# Editing a minibinder against SgcE

The target was protein SgcE from Enterocloster.

Target sequence: MNGLECIYPSIYSSDHLRLLEEMRWVETEGFSHLHVDIQDSSLGLNLSFGMKVVCGLAALTSMKLQVHLMVYDPLPFVEQLSELSQVDEVLFHPGTVRYPGVVLDRIHKMGARAGFALTPSENPAELDYYKRELESVLVWTGEGGMGTFNPGSLAKIRRVRSIFGDGVCVFTDGDMNGKTIQRVRAAGADHFIVGRDLFQAGDRHEKVRELERVVGTF

Starting binder: SDDEIEAELERAFDEAFDAQVAVYRRYGGSPEGEEEFRRRKAAKVRAHDAFQRFAEARRERES

Modelled complex:
């Protein structure tokens, strides 16, 4: 099996003036999914991909898209994403809505997997209420999925795995590289969102081989 | 050689990718181009799969 299936490149870290070329490179290296952030600055300082970019990626890529809604109102985006067969998973922040169950239901009605993304302050214990409705949980391992790896995230990863057992995929996002991937995997993560380490590598092909070796040892 | 075969498969993927992009740019996803676009995307997916399967099989033989 291709060991890269557990690594989701984050296109946010790519050269946004060359997105088509960046997408092609990721496809060439054999990744199965692309992680795509939609950010309206409500949960951080960034504005990133709007629906026009997401639609273009979905139209042109053979990869599946995991869309991360970092927005205050995810439902309108879920409605638009429902038109895109390449989107197979949607993540959102449950703290942005009063009724997360409604958003989960809409994601499932479009035929996609649904997941919660947790801010550093959110308590995983509250997720038990939604246990049977979640396919994935994303844990930020750096502030806003950026910055430097914070070892404090390891306890939250362990708690998520303890609550859900083998019932969900546990994603990590924030300063993921060969070393930090090993640390979060030991805590219970099984999928790794990699941005800067991939897109800013001096030798991109060798970086992909390095990551493949790291995940292959698990 | 395996290097030459892999390069040829990657080139075939590149060409299929470019053909898909050209149709997308011409029609912008409009109904007029939908059949040709779907056909080109399917061809690109097949070329991508062929390239990836060869590359993966090669890596397994070399590991």
């Amino acid at each position: 099996m291709n060991g890269l299936e557990c690594i989701y490149p984050s296109i946010y870290s790519s050269d946004h003036l060359r997105l088509l070329e960046e997408m092609r490179w990721v496809e060439t290296e054999g990744f199965s999914h692309l992680h795509v952030d939609i950010q309206d600055s409500s949960l951080g300082l960034n504005l990133s991909f709007g629906m026009k970019v997401v639609c273009g990626l979905a139209a042109l890529t053979s990869m599946k898209l995991q869309v991360h809604l970092m927005v205050y109102d995810p439902l309108p985006f879920v409605e638009q994403l429902s038109e895109l067969s390449q989107v197979d998973e949607v993540l959102f922040h449950p703290g942005t809505v009063r009724y997360p169950g409604v958003v989960l239901d809409r994601i499932h009605k479009m035929g996609a997997r649904a997941g919660f993304a947790l801010t550093p302050s959110e308590n995983p214990a509250e997720l038990d209420y939604y246990k049977r409705e979640l396919e994935s949980v994303l844990v930020w391992t750096g502030e806003g999925g950026m910055g430097t790896f914070n070892p404090g995230s390891l306890a939250k990863i362990r708690r998520v795995r303890s609550i859900f057992g083998d019932g969900v995929c546990v994603f990590t996002d924030g300063d993921m590289n060969g070393k930090t991937i090993q640390r979060v995997r030991a805590a219970g993560a099984d999928h790794f969102i990699v941005g800067r380490d991939l897109f800013q590598a001096g030798d991109r092909h060798e970086k992909v081989r390095e990551l493949e070796r790291v995940v292959g040892t698990f | 050689s395996d290097d030459e075969i892999e390069a040829e498969l990657e080139r075939a993927f590149d060409e299929a990718f470019d053909a898909q992009v050209a149709v997308y740019r011409r029609y912008g996803g409009s109904p007029e181009g939908e059949e040709e676009f779907r056909r080109r995307k399917a061809a690109k997916v097949r070329a991508h799969d062929a390239f990836q399967r060869f590359a993966e099989a090669r890596r397994e033989r070399e590991s």

All structures and binding effects described here came from computation, not measurement.

## 1. Lys44Phe

The takeaway for Lys44Phe was that predicted binding deteriorated sharply. On the binder's second helix, Lys44 had formed a salt bridge with target Glu27 and a hydrogen bond to the backbone of target Leu60. Phenylalanine can make neither, which may explain why the variant could not be placed reliably on the target.

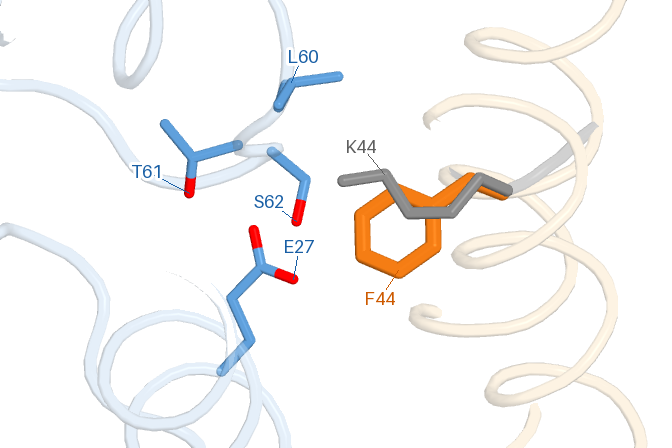
Lys44Phe overlaid on the earlier pose, with the old side chain gray, the new one orange, and target Glu27, Leu60, Thr61 and Ser62 blue. The close-ups each come from a single predicted structure, whose polar contacts are dashed; a bond that most other predictions lack is treated as absent in the text.

## 2. Phe13Tyr + Tyr24Arg

Binding-wise, the Phe13Tyr + Tyr24Arg variant was predicted to be impaired. On the binder's first helix, Phe13 had rested against target Glu27 and Thr28, and Tyr24 against target Ala59 and Leu60. The new pose was uncertain. A charged arginine may have suited the nonpolar Ala59 and Leu60 poorly, but the edits were not separated.

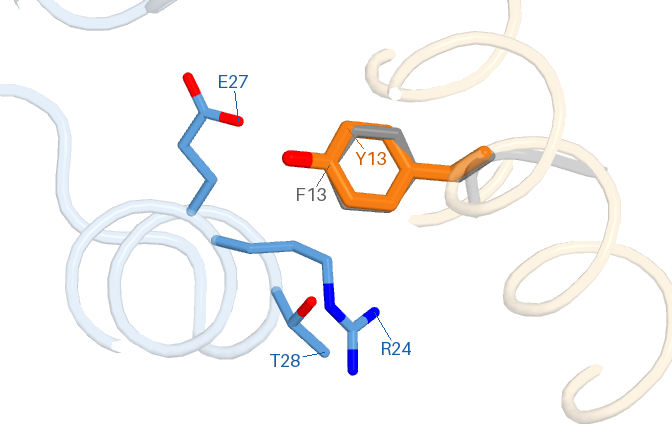
Phe13Tyr overlaid on the earlier pose, beside target Arg24, Glu27 and Thr28.

## 3. Phe17Met + Phe37Tyr

Under Phe17Met + Phe37Tyr, computed affinity went down steeply, and no dependable pose emerged. Binder Phe17, on the first helix, had covered target Leu20, Met23 and Arg24, while Phe37, on the second, had met target Ala59 and Leu60. Either the flexible methionine or the added hydroxyl could have disturbed this largely nonpolar packing.

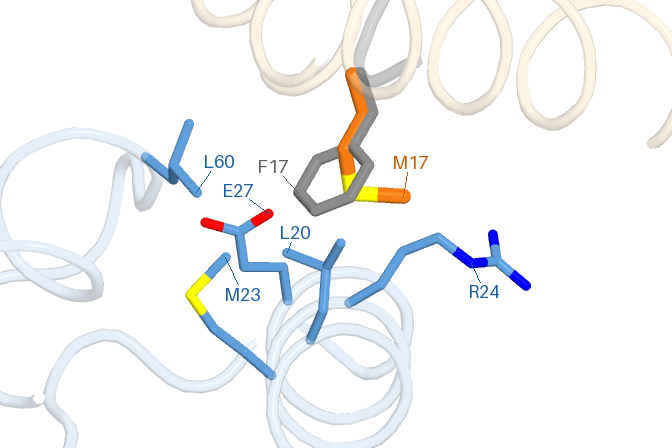
Phe17Met overlaid on the earlier pose, near target Leu20, Met23 and Arg24.

## 4. Phe13Tyr + Gln52Tyr

In silico, the Phe13Tyr + Gln52Tyr variant's affinity improved over the starting design, and it became the running best. Binder Tyr13 kept the old ring's packing and added a hydrogen bond to target Glu27, a natural partner for a hydroxyl. On the second helix, position 52 traded backbone hydrogen bonds with target Glu27 and Thr28 for a hydrogen bond to target Asn2 and contact with Gly30.

Elsewhere, binder Asp18 gained a salt bridge with target Arg24, while hydrogen bonds from binder Gln20 to target Ala59 and from binder His48 to target Ser62 disappeared. Neither edit could be credited alone.

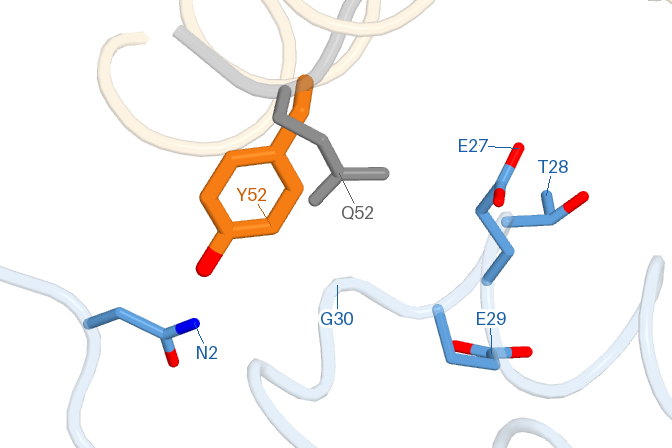
Gln52Tyr with target Asn2 and Glu27 through Gly30.

## 5. Glu56Tyr + Arg59Tyr

As for Glu56Tyr + Arg59Tyr, the binder ended up binding worse in the model. Near the end of its second helix, position 56 went from grazing target Met1 and Asn2 to grazing Glu212. Binder Tyr59 still lay against target Arg209, without arginine's like charge. Any relief was apparently outweighed, perhaps because binder Lys44 lost its packing against target Glu27.

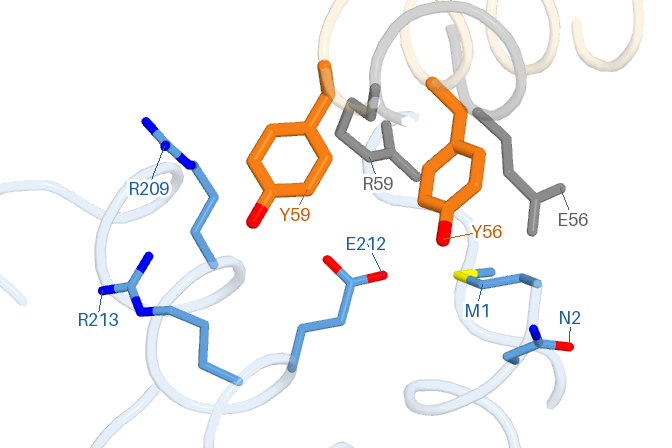
Glu56Tyr + Arg59Tyr with target Met1, Asn2, Arg209, Glu212 and Arg213.

## 6. Phe17Ala

The computed read on Phe17Ala was a large loss in affinity, with no trustworthy pose. Alanine is probably too short to cover target Leu20, Met23 and Arg24 as the ring had. This single edit pointed to binder Phe17 as an anchor.

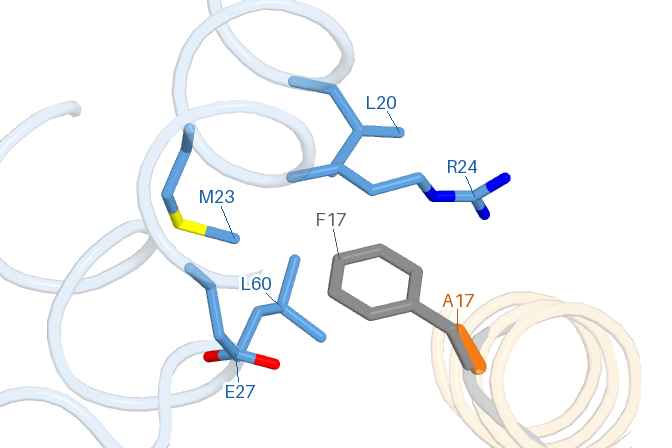
Phe17Ala overlaid on the earlier pose, facing target Leu20, Met23 and Arg24.

## 7. Phe17Trp + Tyr24Val

For Phe17Trp + Tyr24Val, the takeaway was that modelled binding deteriorated severely, leaving the binder's placement unclear. Tryptophan may have been too bulky for phenylalanine's site on target Leu20, Met23 and Arg24, or valine too short to reach target Ala59 and Leu60.

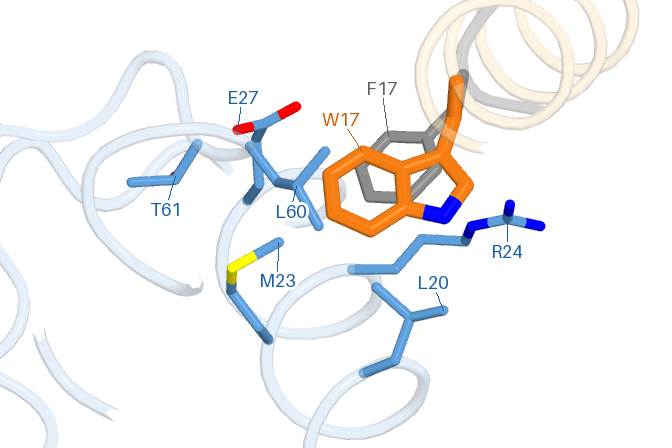
Phe17Trp overlaid on the earlier pose, near target Leu20, Met23, Arg24 and Leu60.

## 8. Tyr13Asn

In predicted binding, the Tyr13Asn variant was impaired. Binder Tyr13's hydrogen bond to target Glu27 and its packing against Glu27 and Thr28 gave way to a backbone hydrogen bond with target Arg24. Among other shifts, binder Asp18 lost its salt bridge to that arginine. A small polar group seemed a poor substitute for the ring's reach and surface.

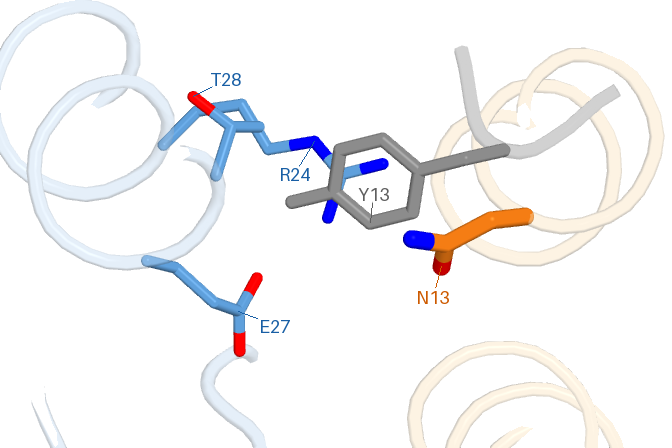
Tyr13Asn with target Arg24, Glu27 and Thr28.

## 9. Gln20Met + Tyr52Gln

Under Gln20Met + Tyr52Gln, predicted affinity went up substantially, and both edits were carried forward. On the binder's first helix, Met20 gave up glutamine's hydrogen bond to the backbone of target Leu60 but stayed against that leucine, plausibly a better match for a nonpolar side chain.

Binder position 52 returned to glutamine, leaving target Asn2 and Gly30 to hydrogen bond with the backbone of target Thr28. Tyrosine was therefore dispensable there, although each edit's share of the gain remained unknown.

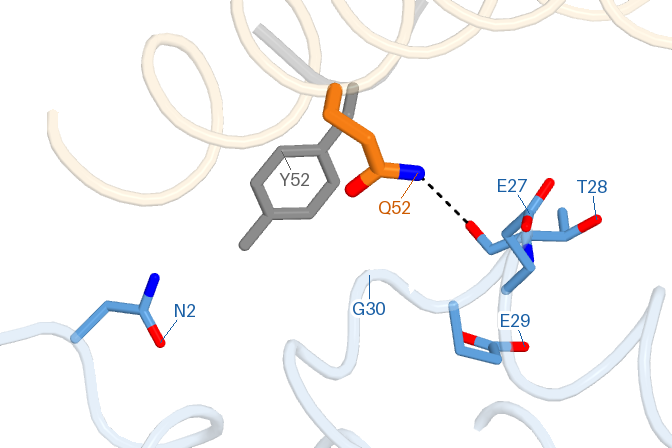
Tyr52Gln with target Asn2 and Glu27 through Gly30.

## 10. Phe17Leu

In silico, the Phe17Leu variant's affinity fell far below the running best, and its pose was unresolved. Leucine is hydrophobic too, so the patch formed by target Leu20, Met23 and Arg24 appeared to need phenylalanine's size and flat shape as well.

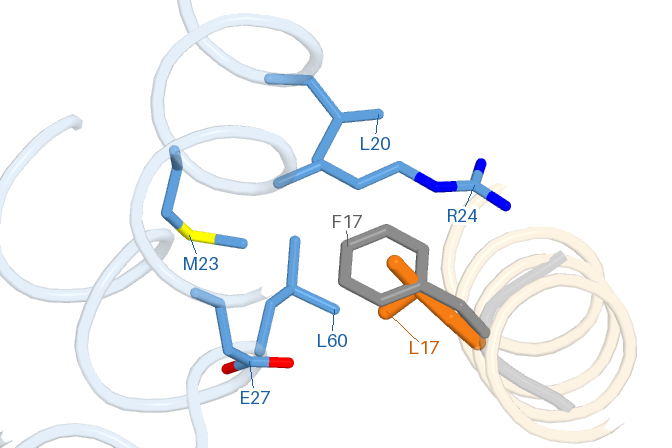
Phe17Leu overlaid on the earlier pose, beside target Leu20, Met23 and Arg24.

## 11. Glu56Arg

With Glu56Arg, the binder ended up with better predicted binding and became the running best. Binder Glu56 had hydrogen bonded to target Asn2, whereas arginine found no lasting partner. Packing was gained between binder Tyr13 and target Glu27, and between binder Gln52 and target Gly30. The benefit may have been indirect, since the arginine's own contacts did not explain it.

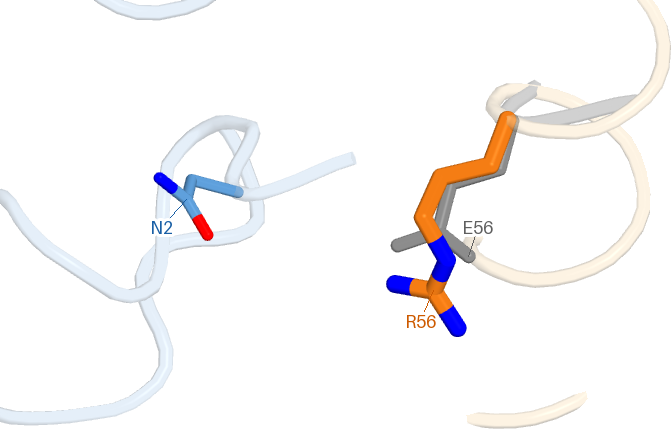
Glu56Arg with target Asn2.

## 12. Asp14Glu + Phe37His

The read on Asp14Glu + Phe37His was probably no real difference in computed affinity, so neither edit was kept. On the binder's first helix, position 14 retained its backbone hydrogen bond with target Arg24 but lost the salt bridge. Binder His37 replaced packing against target Ala59 and Leu60 with a hydrogen bond to the Ala59 backbone, and binder Lys41 gained one to target Gln86. These changes may have cancelled out.

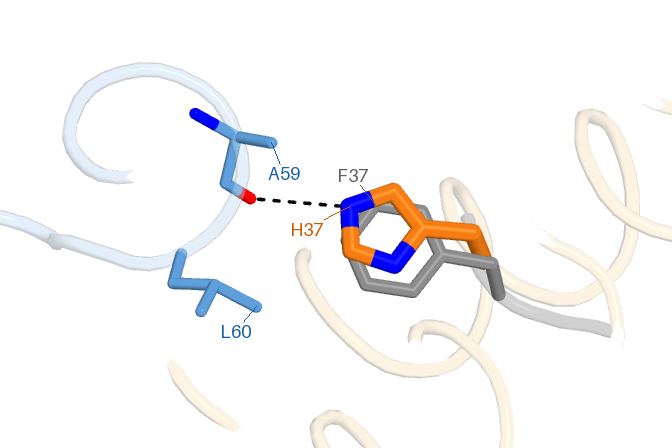
Phe37His with target Ala59 and Leu60.

## 13. Tyr13Phe + Tyr24His

The takeaway for Tyr13Phe + Tyr24His was a steep deterioration in expected binding, with no convincing pose. The binder lost the hydroxyl that had bonded to target Glu27, and its ring against target Leu60 became smaller and more polar. Either change could have contributed.

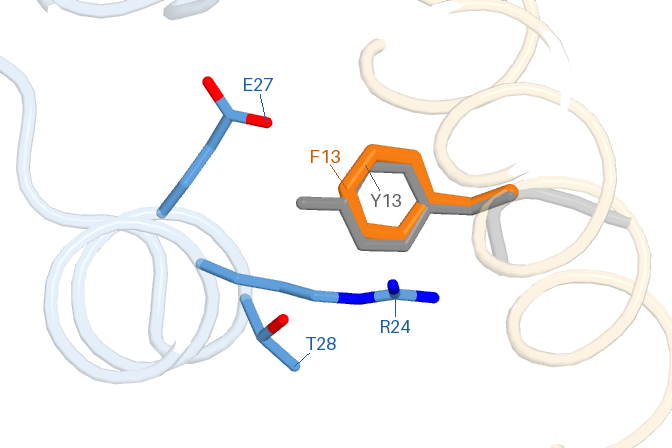
Tyr13Phe overlaid on the earlier pose, near target Arg24, Glu27 and Thr28.

## 14. Tyr13Phe + Phe17Leu

Binding-wise, the Tyr13Phe + Phe17Leu variant was heavily impaired in the model and could not be positioned with confidence. Phe17Leu had already been very costly alone, so losing the ring over target Leu20, Met23 and Arg24 may have sufficed. Any added cost of losing the hydrogen bond to target Glu27 could not be distinguished.

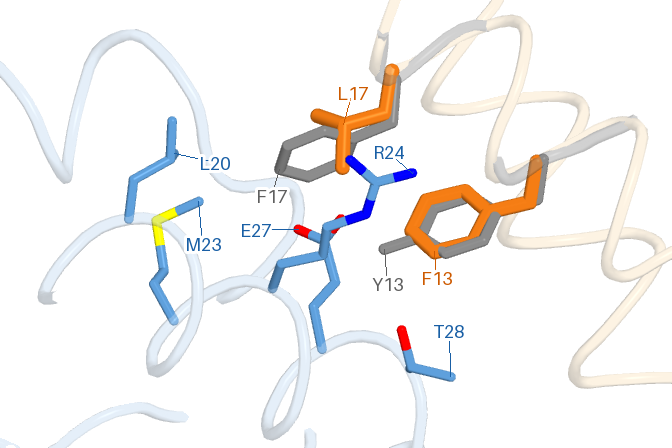
Tyr13Phe + Phe17Leu overlaid on the earlier pose, with target Leu20, Met23, Arg24, Glu27 and Thr28.

## 15. Arg39Glu

Under Arg39Glu, predicted affinity held steady, and the running best stayed in place. Neither side chain at this position on the binder's second helix made persistent contact with the target, which probably explains why a charge reversal was tolerated.

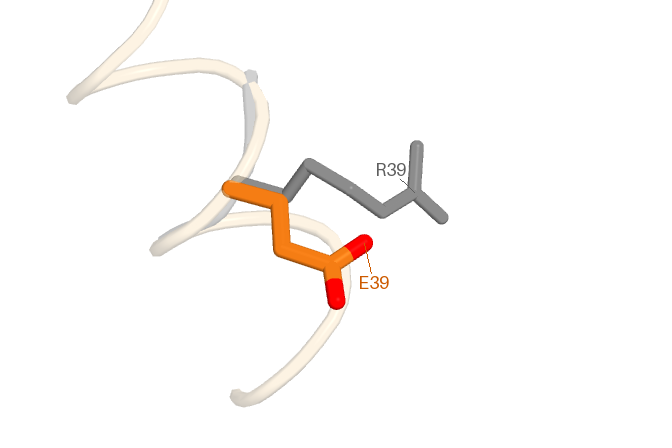
Arg39Glu, with no target residue near enough to draw.

## 16. Val21Leu + Phe51Gln

In silico, the Val21Leu + Phe51Gln variant's affinity declined relative to the running best. On the binder's first helix, Leu21 kept valine's contact with target Leu20 and also reached Leu60. On the second, position 51 only brushed target Thr28 before and after, while neighboring Gln52 lost its packing against target Gly30. The contacts offered no clear cause.

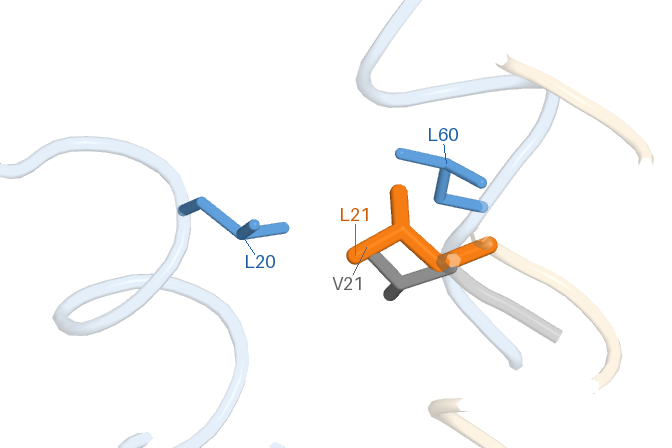
Val21Leu with target Leu20 and Leu60.

## 17. Asp18Tyr + Tyr24Phe

As for Asp18Tyr + Tyr24Phe, the binder was predicted to bind worse. On its first helix, Tyr18 replaced the salt bridge to target Arg24 with hydrogen bonds and packing involving target Glu21 and Arg24. Binder Phe24 touched target Ala59 as well as Leu60, while losses elsewhere included binder Asp14's backbone hydrogen bond with target Arg24. The charge pair may have been worth more than its replacements, but the missing hydroxyl at binder position 24 could also have mattered.

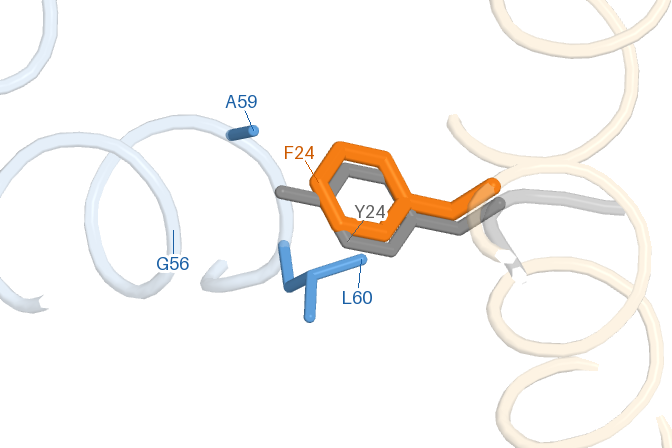
Tyr24Phe with target Gly56, Ala59 and Leu60.

## 18. Phe37Ser

The read on Phe37Ser was a major loss in predicted affinity, without a reliable pose. Serine removed the ring that had lain against target Ala59 and Leu60. Because histidine had been tolerated here alongside Asp14Glu, lost bulk seemed a likelier cause than added polarity.

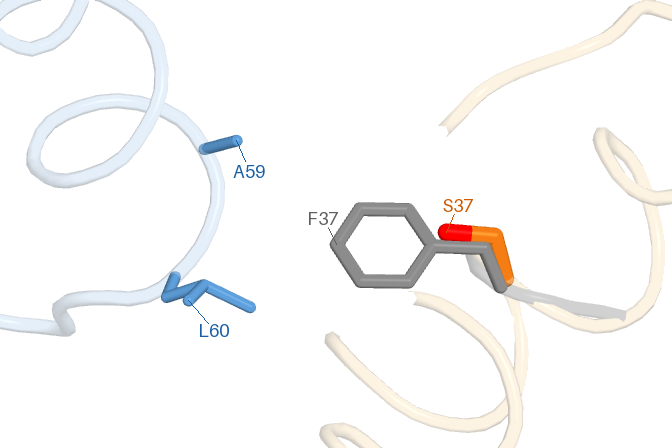
Phe37Ser overlaid on the earlier pose, beside target Ala59 and Leu60.

## The final design and what the predictions favored

The best design overall came from trial 11. It carried Phe13Tyr + Gln20Met + Glu56Arg and was predicted to bind far better than the start, with a confidently modelled interface.

Final binder: SDDEIEAELERAYDEAFDAMVAVYRRYGGSPEGEEEFRRRKAAKVRAHDAFQRFARARRERES

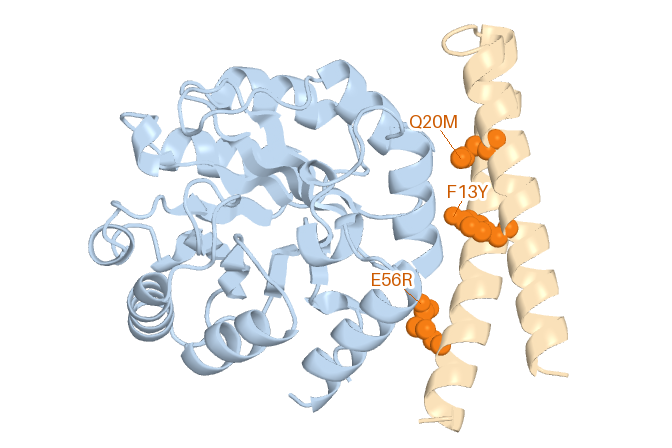
The final complex, with the target pale blue, the binder pale orange and side chains that differ from the start as orange spheres.

The predictions favored nonpolar packing flanked by polar contacts. Single edits gave the clearest support to four binder residues: Phe17 over target Leu20, Met23 and Arg24; Phe37 against target Ala59 and Leu60; and Lys44 and Tyr13, both engaging target Glu27. Arginine was also preferred to glutamate at binder position 56, for unclear reasons.

Paired edits gave less direct support to binder Met20 and Tyr24 against target Leu60, and to an acidic residue at binder position 18 facing target Arg24. Binder Lys41, His48 and Gln52 supplied hydrogen bonds to the target's backbone, though none was tested alone.

The changes to avoid, by these predictions, were replacing binder Phe17 even with another hydrophobic residue, putting small polar side chains at 13 or 37, and trading Lys44's charge for a nonpolar ring. Binder Tyr24 also looked best retained, since every pair of edits that replaced it lowered predicted affinity.